# Designing a nanobody against a TonB C-terminal domain-containing protein

The target is a TonB C-terminal domain-containing protein from the Klebsiella/Raoultella group.

Target sequence: MKIPIILLAVALAGCSARPVNTIKFPDRAYQYGVYGTVHVQYDVSNDGRIENIVVNDDDEGFFTKQIVNDMKHWRLEKGHPKKAQKLIVAFERDRVRAKGGFLEN

Starting nanobody, numbered sequentially along the chain: QVQLVESGGGLVQAGGSLRLSCTASGYTFGINRMAWYRQAPGKERELVAAIARSGFALYADSVKGRFTISRDNTKNTVSLQMDSLKPEDTAVYYCNAKQDDFSLLTVYKFWGQGTQVTVSS

Structure prediction before any mutation:
Amino acid sequence: MKIPIILLAVALAGCSARPVNTIKFPDRAYQYGVYGTVHVQYDVSNDGRIENIVVNDDDEGFFTKQIVNDMKHWRLEKGHPKKAQKLIVAFERDRVRAKGGFLEN
Amino acid sequence: QVQLVESGGGLVQAGGSLRLSCTASGYTFGINRMAWYRQAPGKERELVAAIARSGFALYADSVKGRFTISRDNTKNTVSLQMDSLKPEDTAVYYCNAKQDDFSLLTVYKFWGQGTQVTVSS
Repeated sequence: MKIPIILLAVALAGCSARPVNTIKFPDRAYQYGVYGTVHVQYDVSNDGRIENIVVNDDDEGFFTKQIVNDMKHWRLEKGHPKKAQKLIVAFERDRVRAKGGFLEN
Repeated sequence: QVQLVESGGGLVQAGGSLRLSCTASGYTFGINRMAWYRQAPGKERELVAAIARSGFALYADSVKGRFTISRDNTKNTVSLQMDSLKPEDTAVYYCNAKQDDFSLLTVYKFWGQGTQVTVSS
């Protein structure tokens, strides 16, 4: 089937073909086989940026730096500010998954 | 659920050694991290050492080189060997486990009741 792929990375924001709002598995945790689940709270600004990121359940600090750095690159729809949004992120052997939030992994 | 039972606390002279042990029982699948915390009177509870299922371990700076954490995944036991003990190590030591259910994207945390370690001058 050759429906134009045109569809395309250029295609509409609502049909993103390329993930933007992602969280990577931290390299050090992956290398050492460290898996786990953390809770993240954050705000969304009026310009669609992520602010006030708090990561819980990571006293060892394996995941927090990666989460904070990645979420600062997230881009959401402007004009819809939100407070105290919750995200659960699981770092599994072969993938990063989430519940809640706007993660696109 | 998971129950944690600590043992091995007590009174010891400065420079001495103690070995703490903690065994998890119940439904123990998915315990990917076990740890020791401690709390001295008037202080917040602090992480002492943690160990992943892989055996990779982390330590608080104040105990590096003196304490060794280990775990037995078959018995679901975590141990803390404490050498060169100082009066500053006096605290209640708590076993902690994090259990992941990746199918439900859920984490559960369990605490032992604590065991007293007292290091006298």

All structures and binding effects here are computed, and none has been tested experimentally.

## CDR1 and the end of CDR3

Up, down or flat: where does Asn32Leu in the binder's CDR1 take binding?

Prediction: Flat. Asn32 only grazes target Tyr35, whereas leucine packs against it. The added hydrophobic contact brings no clear benefit, so the starting sequence remains the working design.

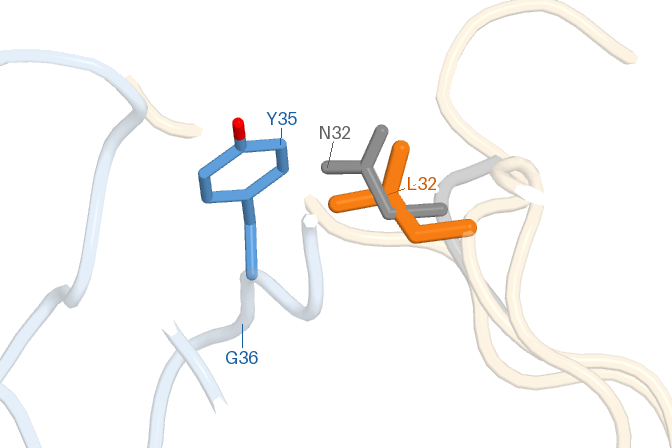
Asn32Leu near target Tyr35 and Gly36, with the old side chain gray, the new one orange and the target's residues blue. In every panel, a dashed line is a polar contact in that particular model; a bond that most other predictions lack is treated as absent in the text.

How does affinity change with Lys109Arg in CDR3?

Prediction: It rises. Lysine forms a salt bridge with target Asp57, while arginine's broad guanidinium group reaches both Asp57 and Asp59. Binder Arg33 also gains a bridge to Asp59, although binder Tyr37 loses its hydrogen bond there. Fuller pairing with these acids probably explains the gain, and Arg109 joins the working design.

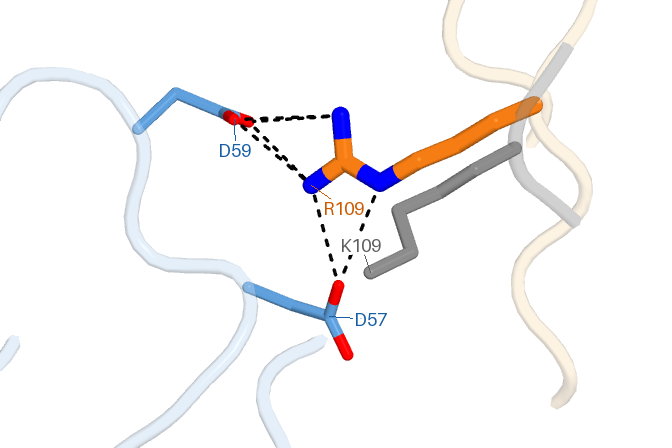
Lys109Arg beside target Asp57 and Asp59.

## The Gly36–His39 strand and the binder's loops

Does Asp100Leu in CDR3 give better affinity than the working design has?

Prediction: No, far poorer affinity. Asp100 packs against target Gly36 and hydrogen-bonds to both the backbone and side chain of target Thr37. Leucine keeps the packing but can form neither bond, and binder Lys98 also loses its bond to the Thr37 backbone. This strand seems to need a polar partner.

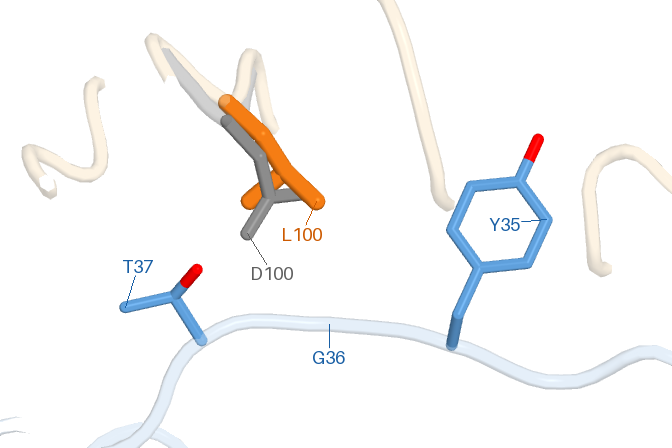
Asp100Leu beside target Tyr35, Gly36 and Thr37.

Does Asp100Ala weaken or strengthen the association?

Prediction: It weakens it greatly. Alanine rests against target Thr37 without either of aspartate's hydrogen bonds. Since a small nonpolar residue also fares badly, leucine's bulk is unlikely to be the whole problem. Asp100 stays.

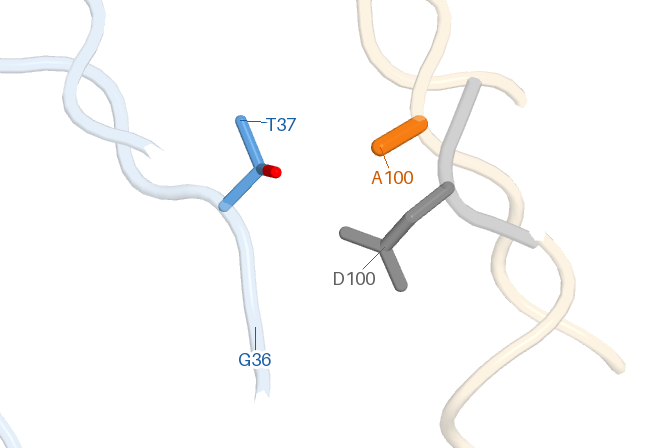
Asp100Ala beside target Gly36 and Thr37.

Does Val107Glu in CDR3 lose or gain affinity?

Prediction: It loses a great deal. Valine packs against target Thr37 and His39. Glutamate keeps the Thr37 contact and hydrogen-bonds to His39, but brings a negative charge close to target Asp57. Repulsion plausibly outweighs the new bond, so valine is kept.

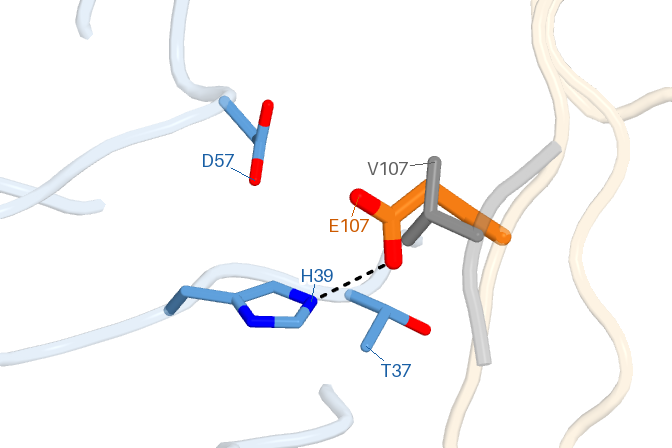
Val107Glu among target Thr37, His39 and Asp57.

Suppose we can afford only candidates that improve binding. Does Phe29Ser in CDR1 qualify?

Prediction: It doesn't; binding goes down. Neither side chain has a steady contact with the target, so direct contacts don't explain the loss. Phenylalanine, which is retained, may support the loop's shape.

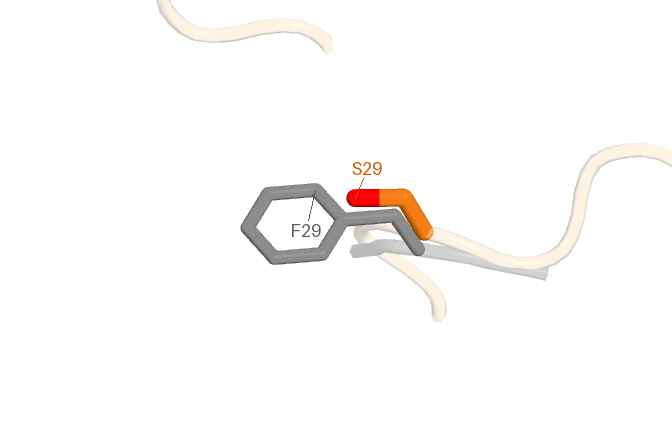
Phe29Ser, with no target residue close enough to be drawn.

Does Thr106Gly in CDR3 send binding up, down or leave it flat?

Prediction: Up. Threonine makes no lasting target contact, and glycine merely brushes target Thr37, His39 and Ile88. Nearby, binder Asp100 trades its bond to the Thr37 side chain for packing, and binder Phe102 shifts from target Gly36 and Glu92 toward Arg97. Glycine's backbone freedom may let the loop settle better. Gly106 is carried forward.

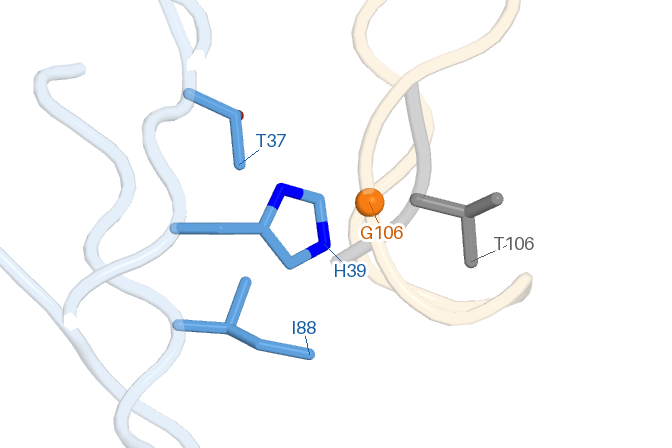
Thr106Gly near target Thr37, His39 and Ile88.

## CDR2 and the flanks of CDR3

What happens to affinity with Ala52Tyr in CDR2?

Prediction: It rises. Alanine scarcely reaches target Gly33 and Val34. Tyrosine packs against Val34 and Glu60 and hydrogen-bonds to Glu60, while binder Phe56 also gains contact with Val34. A ring with a hydroxyl appears well suited to this partly greasy, partly acidic surface. The working design takes on Tyr52.

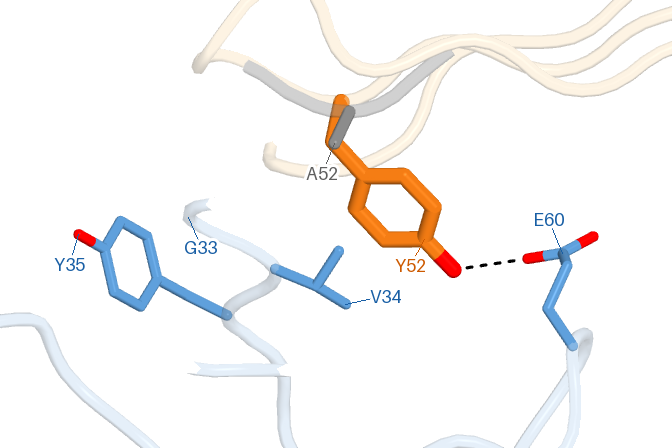
Ala52Tyr beside target Gly33, Val34, Tyr35 and Glu60.

Is affinity better with Phe56Leu, also in CDR2?

Prediction: No, it is poorer. Phenylalanine lies against target Tyr32, Val34 and Phe62. Leucine keeps the two aromatic partners but misses Val34, suggesting that the larger, flat ring covers this patch better. Phe56 remains.

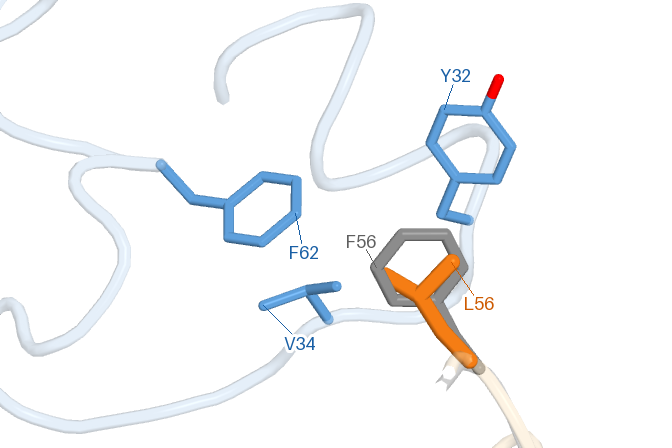
Phe56Leu beside target Tyr32, Val34 and Phe62.

Back in CDR3, does Arg109His strengthen or weaken the association?

Prediction: It weakens it. Arginine's salt bridges to target Asp57 and Asp59 give way to a glancing contact with Asp59. Histidine is shorter and mostly neutral, so both reach and charge probably matter. Arginine stays.

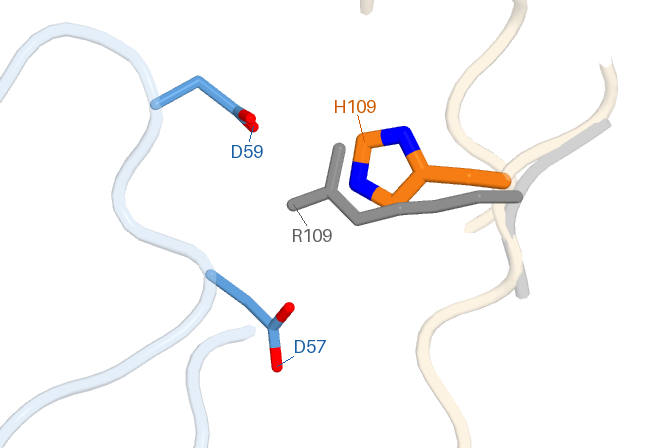
Arg109His beside target Asp57 and Asp59.

Would you expect Ser103Asp in CDR3 to lose or gain affinity?

Prediction: Neither gain nor loss. Serine just skims target Lys99. Aspartate forms a salt bridge with target Arg97, and its backbone hydrogen-bonds to Lys99. The cost of pulling charged groups from water may offset these gains, and the replacement is not adopted.

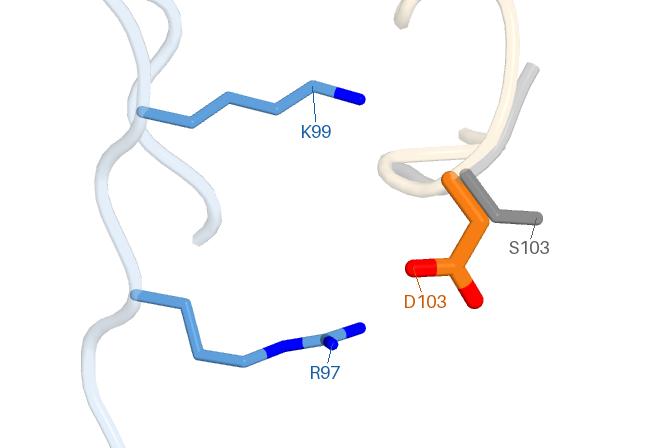
Ser103Asp near target Arg97 and Lys99.

If only improved binding earns a place, does Ser54Tyr in CDR2 qualify?

Prediction: It doesn't; binding is flat. Serine hydrogen-bonds to the backbone of target Tyr32 and Gly33 and packs against Gly33. Tyrosine exchanges all this for packing on target Tyr35, apparently an even trade. Ser54 is kept.

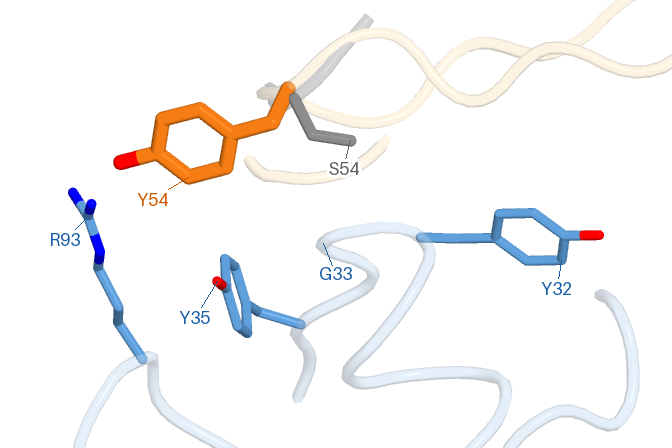
Ser54Tyr near target Tyr32, Gly33, Tyr35 and Arg93.

Up, down or flat: how does Tyr52Val affect binding?

Prediction: Down, sharply. Valine still touches target Val34 but loses both the packing and the hydrogen bond to Glu60. Binder Phe56 also parts from Val34. Together with the alanine result, this suggests that tyrosine's reach to Glu60 matters, and Tyr52 stays.

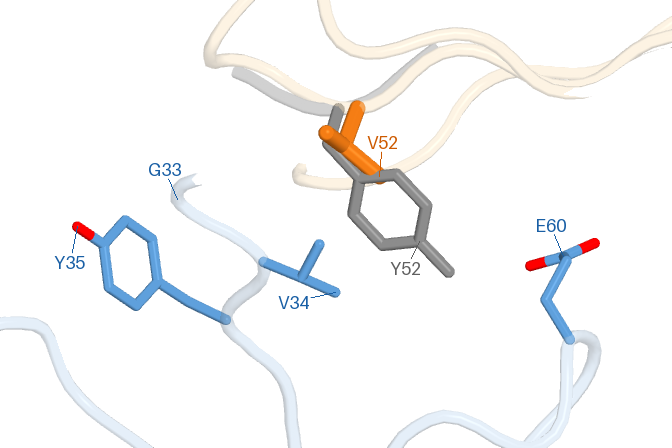
Tyr52Val beside target Gly33, Val34, Tyr35 and Glu60.

## CDR3 from Lys98 to Phe102

How does affinity respond to Phe102Trp?

Prediction: It holds steady. Phenylalanine packs against target Ile88, Ala90, Arg97, Ala98 and Lys99, and its backbone hydrogen-bonds to Lys99. Tryptophan keeps most of the packing but loses Ile88 and that bond. The larger ring offers no evident advantage and is not taken up.

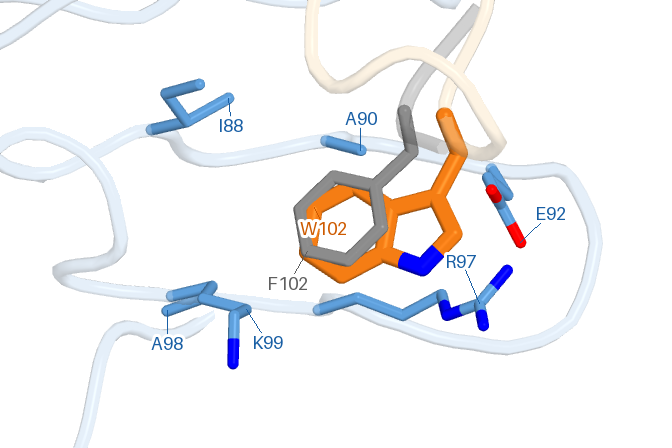
Phe102Trp among target Ile88, Ala90, Glu92, Arg97, Ala98 and Lys99.

Does Lys98Asn improve on the working design's affinity?

Prediction: No, affinity is poorer. Lysine hydrogen-bonds to the backbone of target Thr37 and Asp57 and forms a salt bridge with Asp59. Short, neutral asparagine manages only a hydrogen bond to Asp59. Lysine probably ties the strand and the acidic loop to the binder at once, and it is retained.

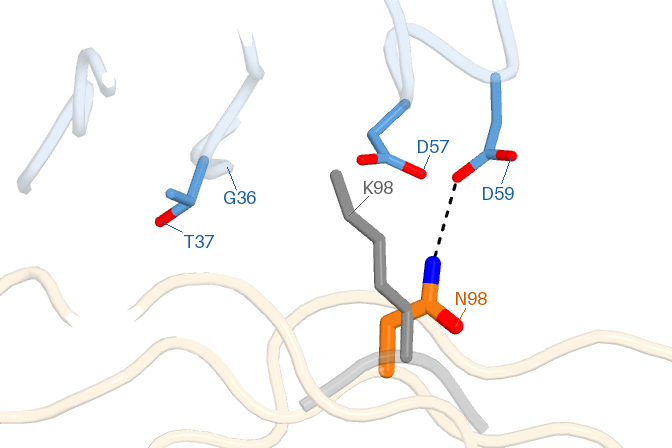
Lys98Asn beside target Gly36, Thr37, Asp57 and Asp59.

Does Phe102Glu loosen or tighten the association?

Prediction: It does neither. Glutamate gives up all of phenylalanine's packing, and its backbone bonds to target Arg97 instead of Lys99. Binder Leu104, however, now packs against target Arg97, Ala98 and Lys99, which may compensate. The working design is unchanged.

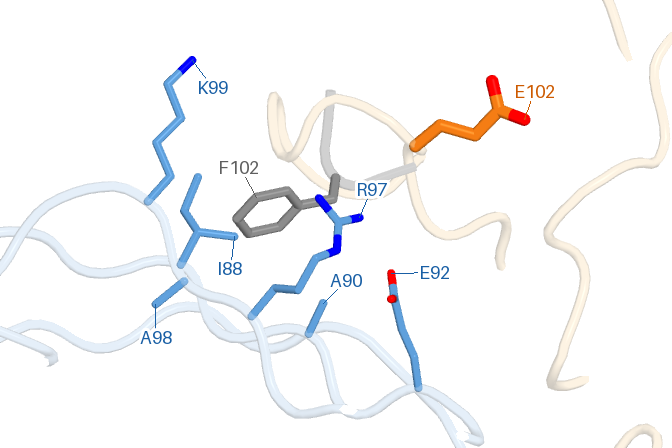
Phe102Glu near target Ile88, Ala90, Glu92, Arg97, Ala98 and Lys99.

Does Asp100Glu gain or lose affinity?

Prediction: It loses affinity. Like aspartate, glutamate packs against target Gly36 and bonds to the Thr37 backbone, and it swaps packing on Thr37 for a bond to that side chain. These contacts alone don't explain the loss. The extra methylene may displace the loop, since binder Phe102 leaves target Ile88 and stops packing on Arg97. Asp100 stays.

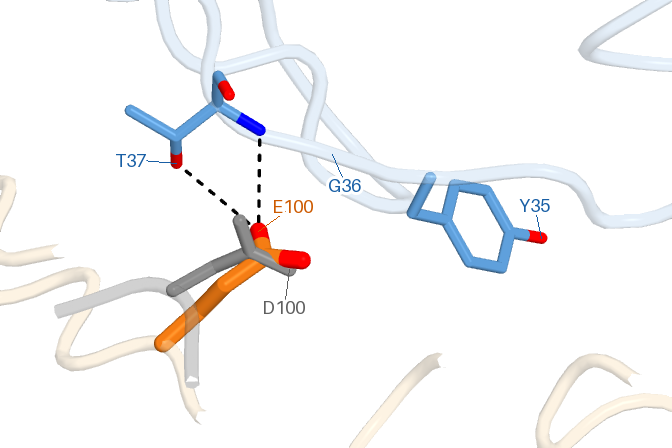
Asp100Glu beside target Tyr35, Gly36 and Thr37.

## The whole interface

The best design carries Ala52Tyr+Thr106Gly+Lys109Arg. It is predicted to bind far better than the starting nanobody, and its interface is modelled with confidence.

Final sequence: QVQLVESGGGLVQAGGSLRLSCTASGYTFGINRMAWYRQAPGKERELVAAIYRSGFALYADSVKGRFTISRDNTKNTVSLQMDSLKPEDTAVYYCNAKQDDFSLLGVYRFWGQGTQVTVSS

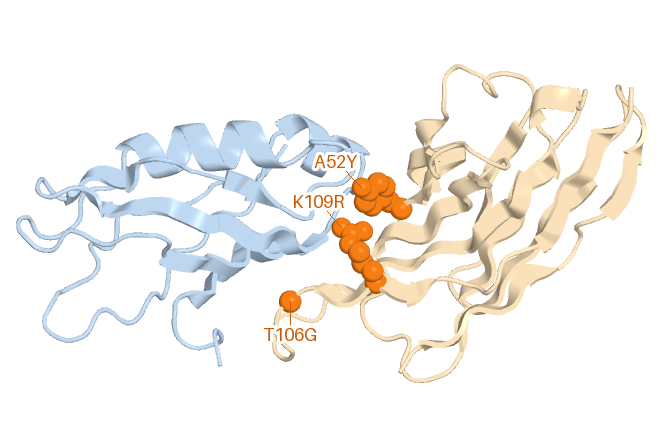
The final complex, with the target pale blue, the binder pale orange and the side chains that differ from the start as orange spheres.

So what does this target want? At its acidic loop of Asp57, Asp59 and Glu60, the predictions favor long, positive side chains: binder Lys98 and Arg109, alongside Arg33, which is never varied here. Along the target's Gly36–His39 strand, they favor a short hydrogen-bonding aspartate at binder position 100, valine at 107 and glycine at 106. In CDR2 they favor aromatic rings, with Tyr52 spanning target Val34 and Glu60, and Phe56 covering target Tyr32, Val34 and Phe62.

Binder positions 32, 54, 102 and 103 tolerate the replacements tried, with no predicted gain. The predictions argue against a negative charge near target Asp57, a nonpolar or longer residue at binder position 100, shorter neutral residues at 98 or 109, and smaller side chains at 52 or 56. They also favor keeping binder Phe29, even though it has no steady contact with the target.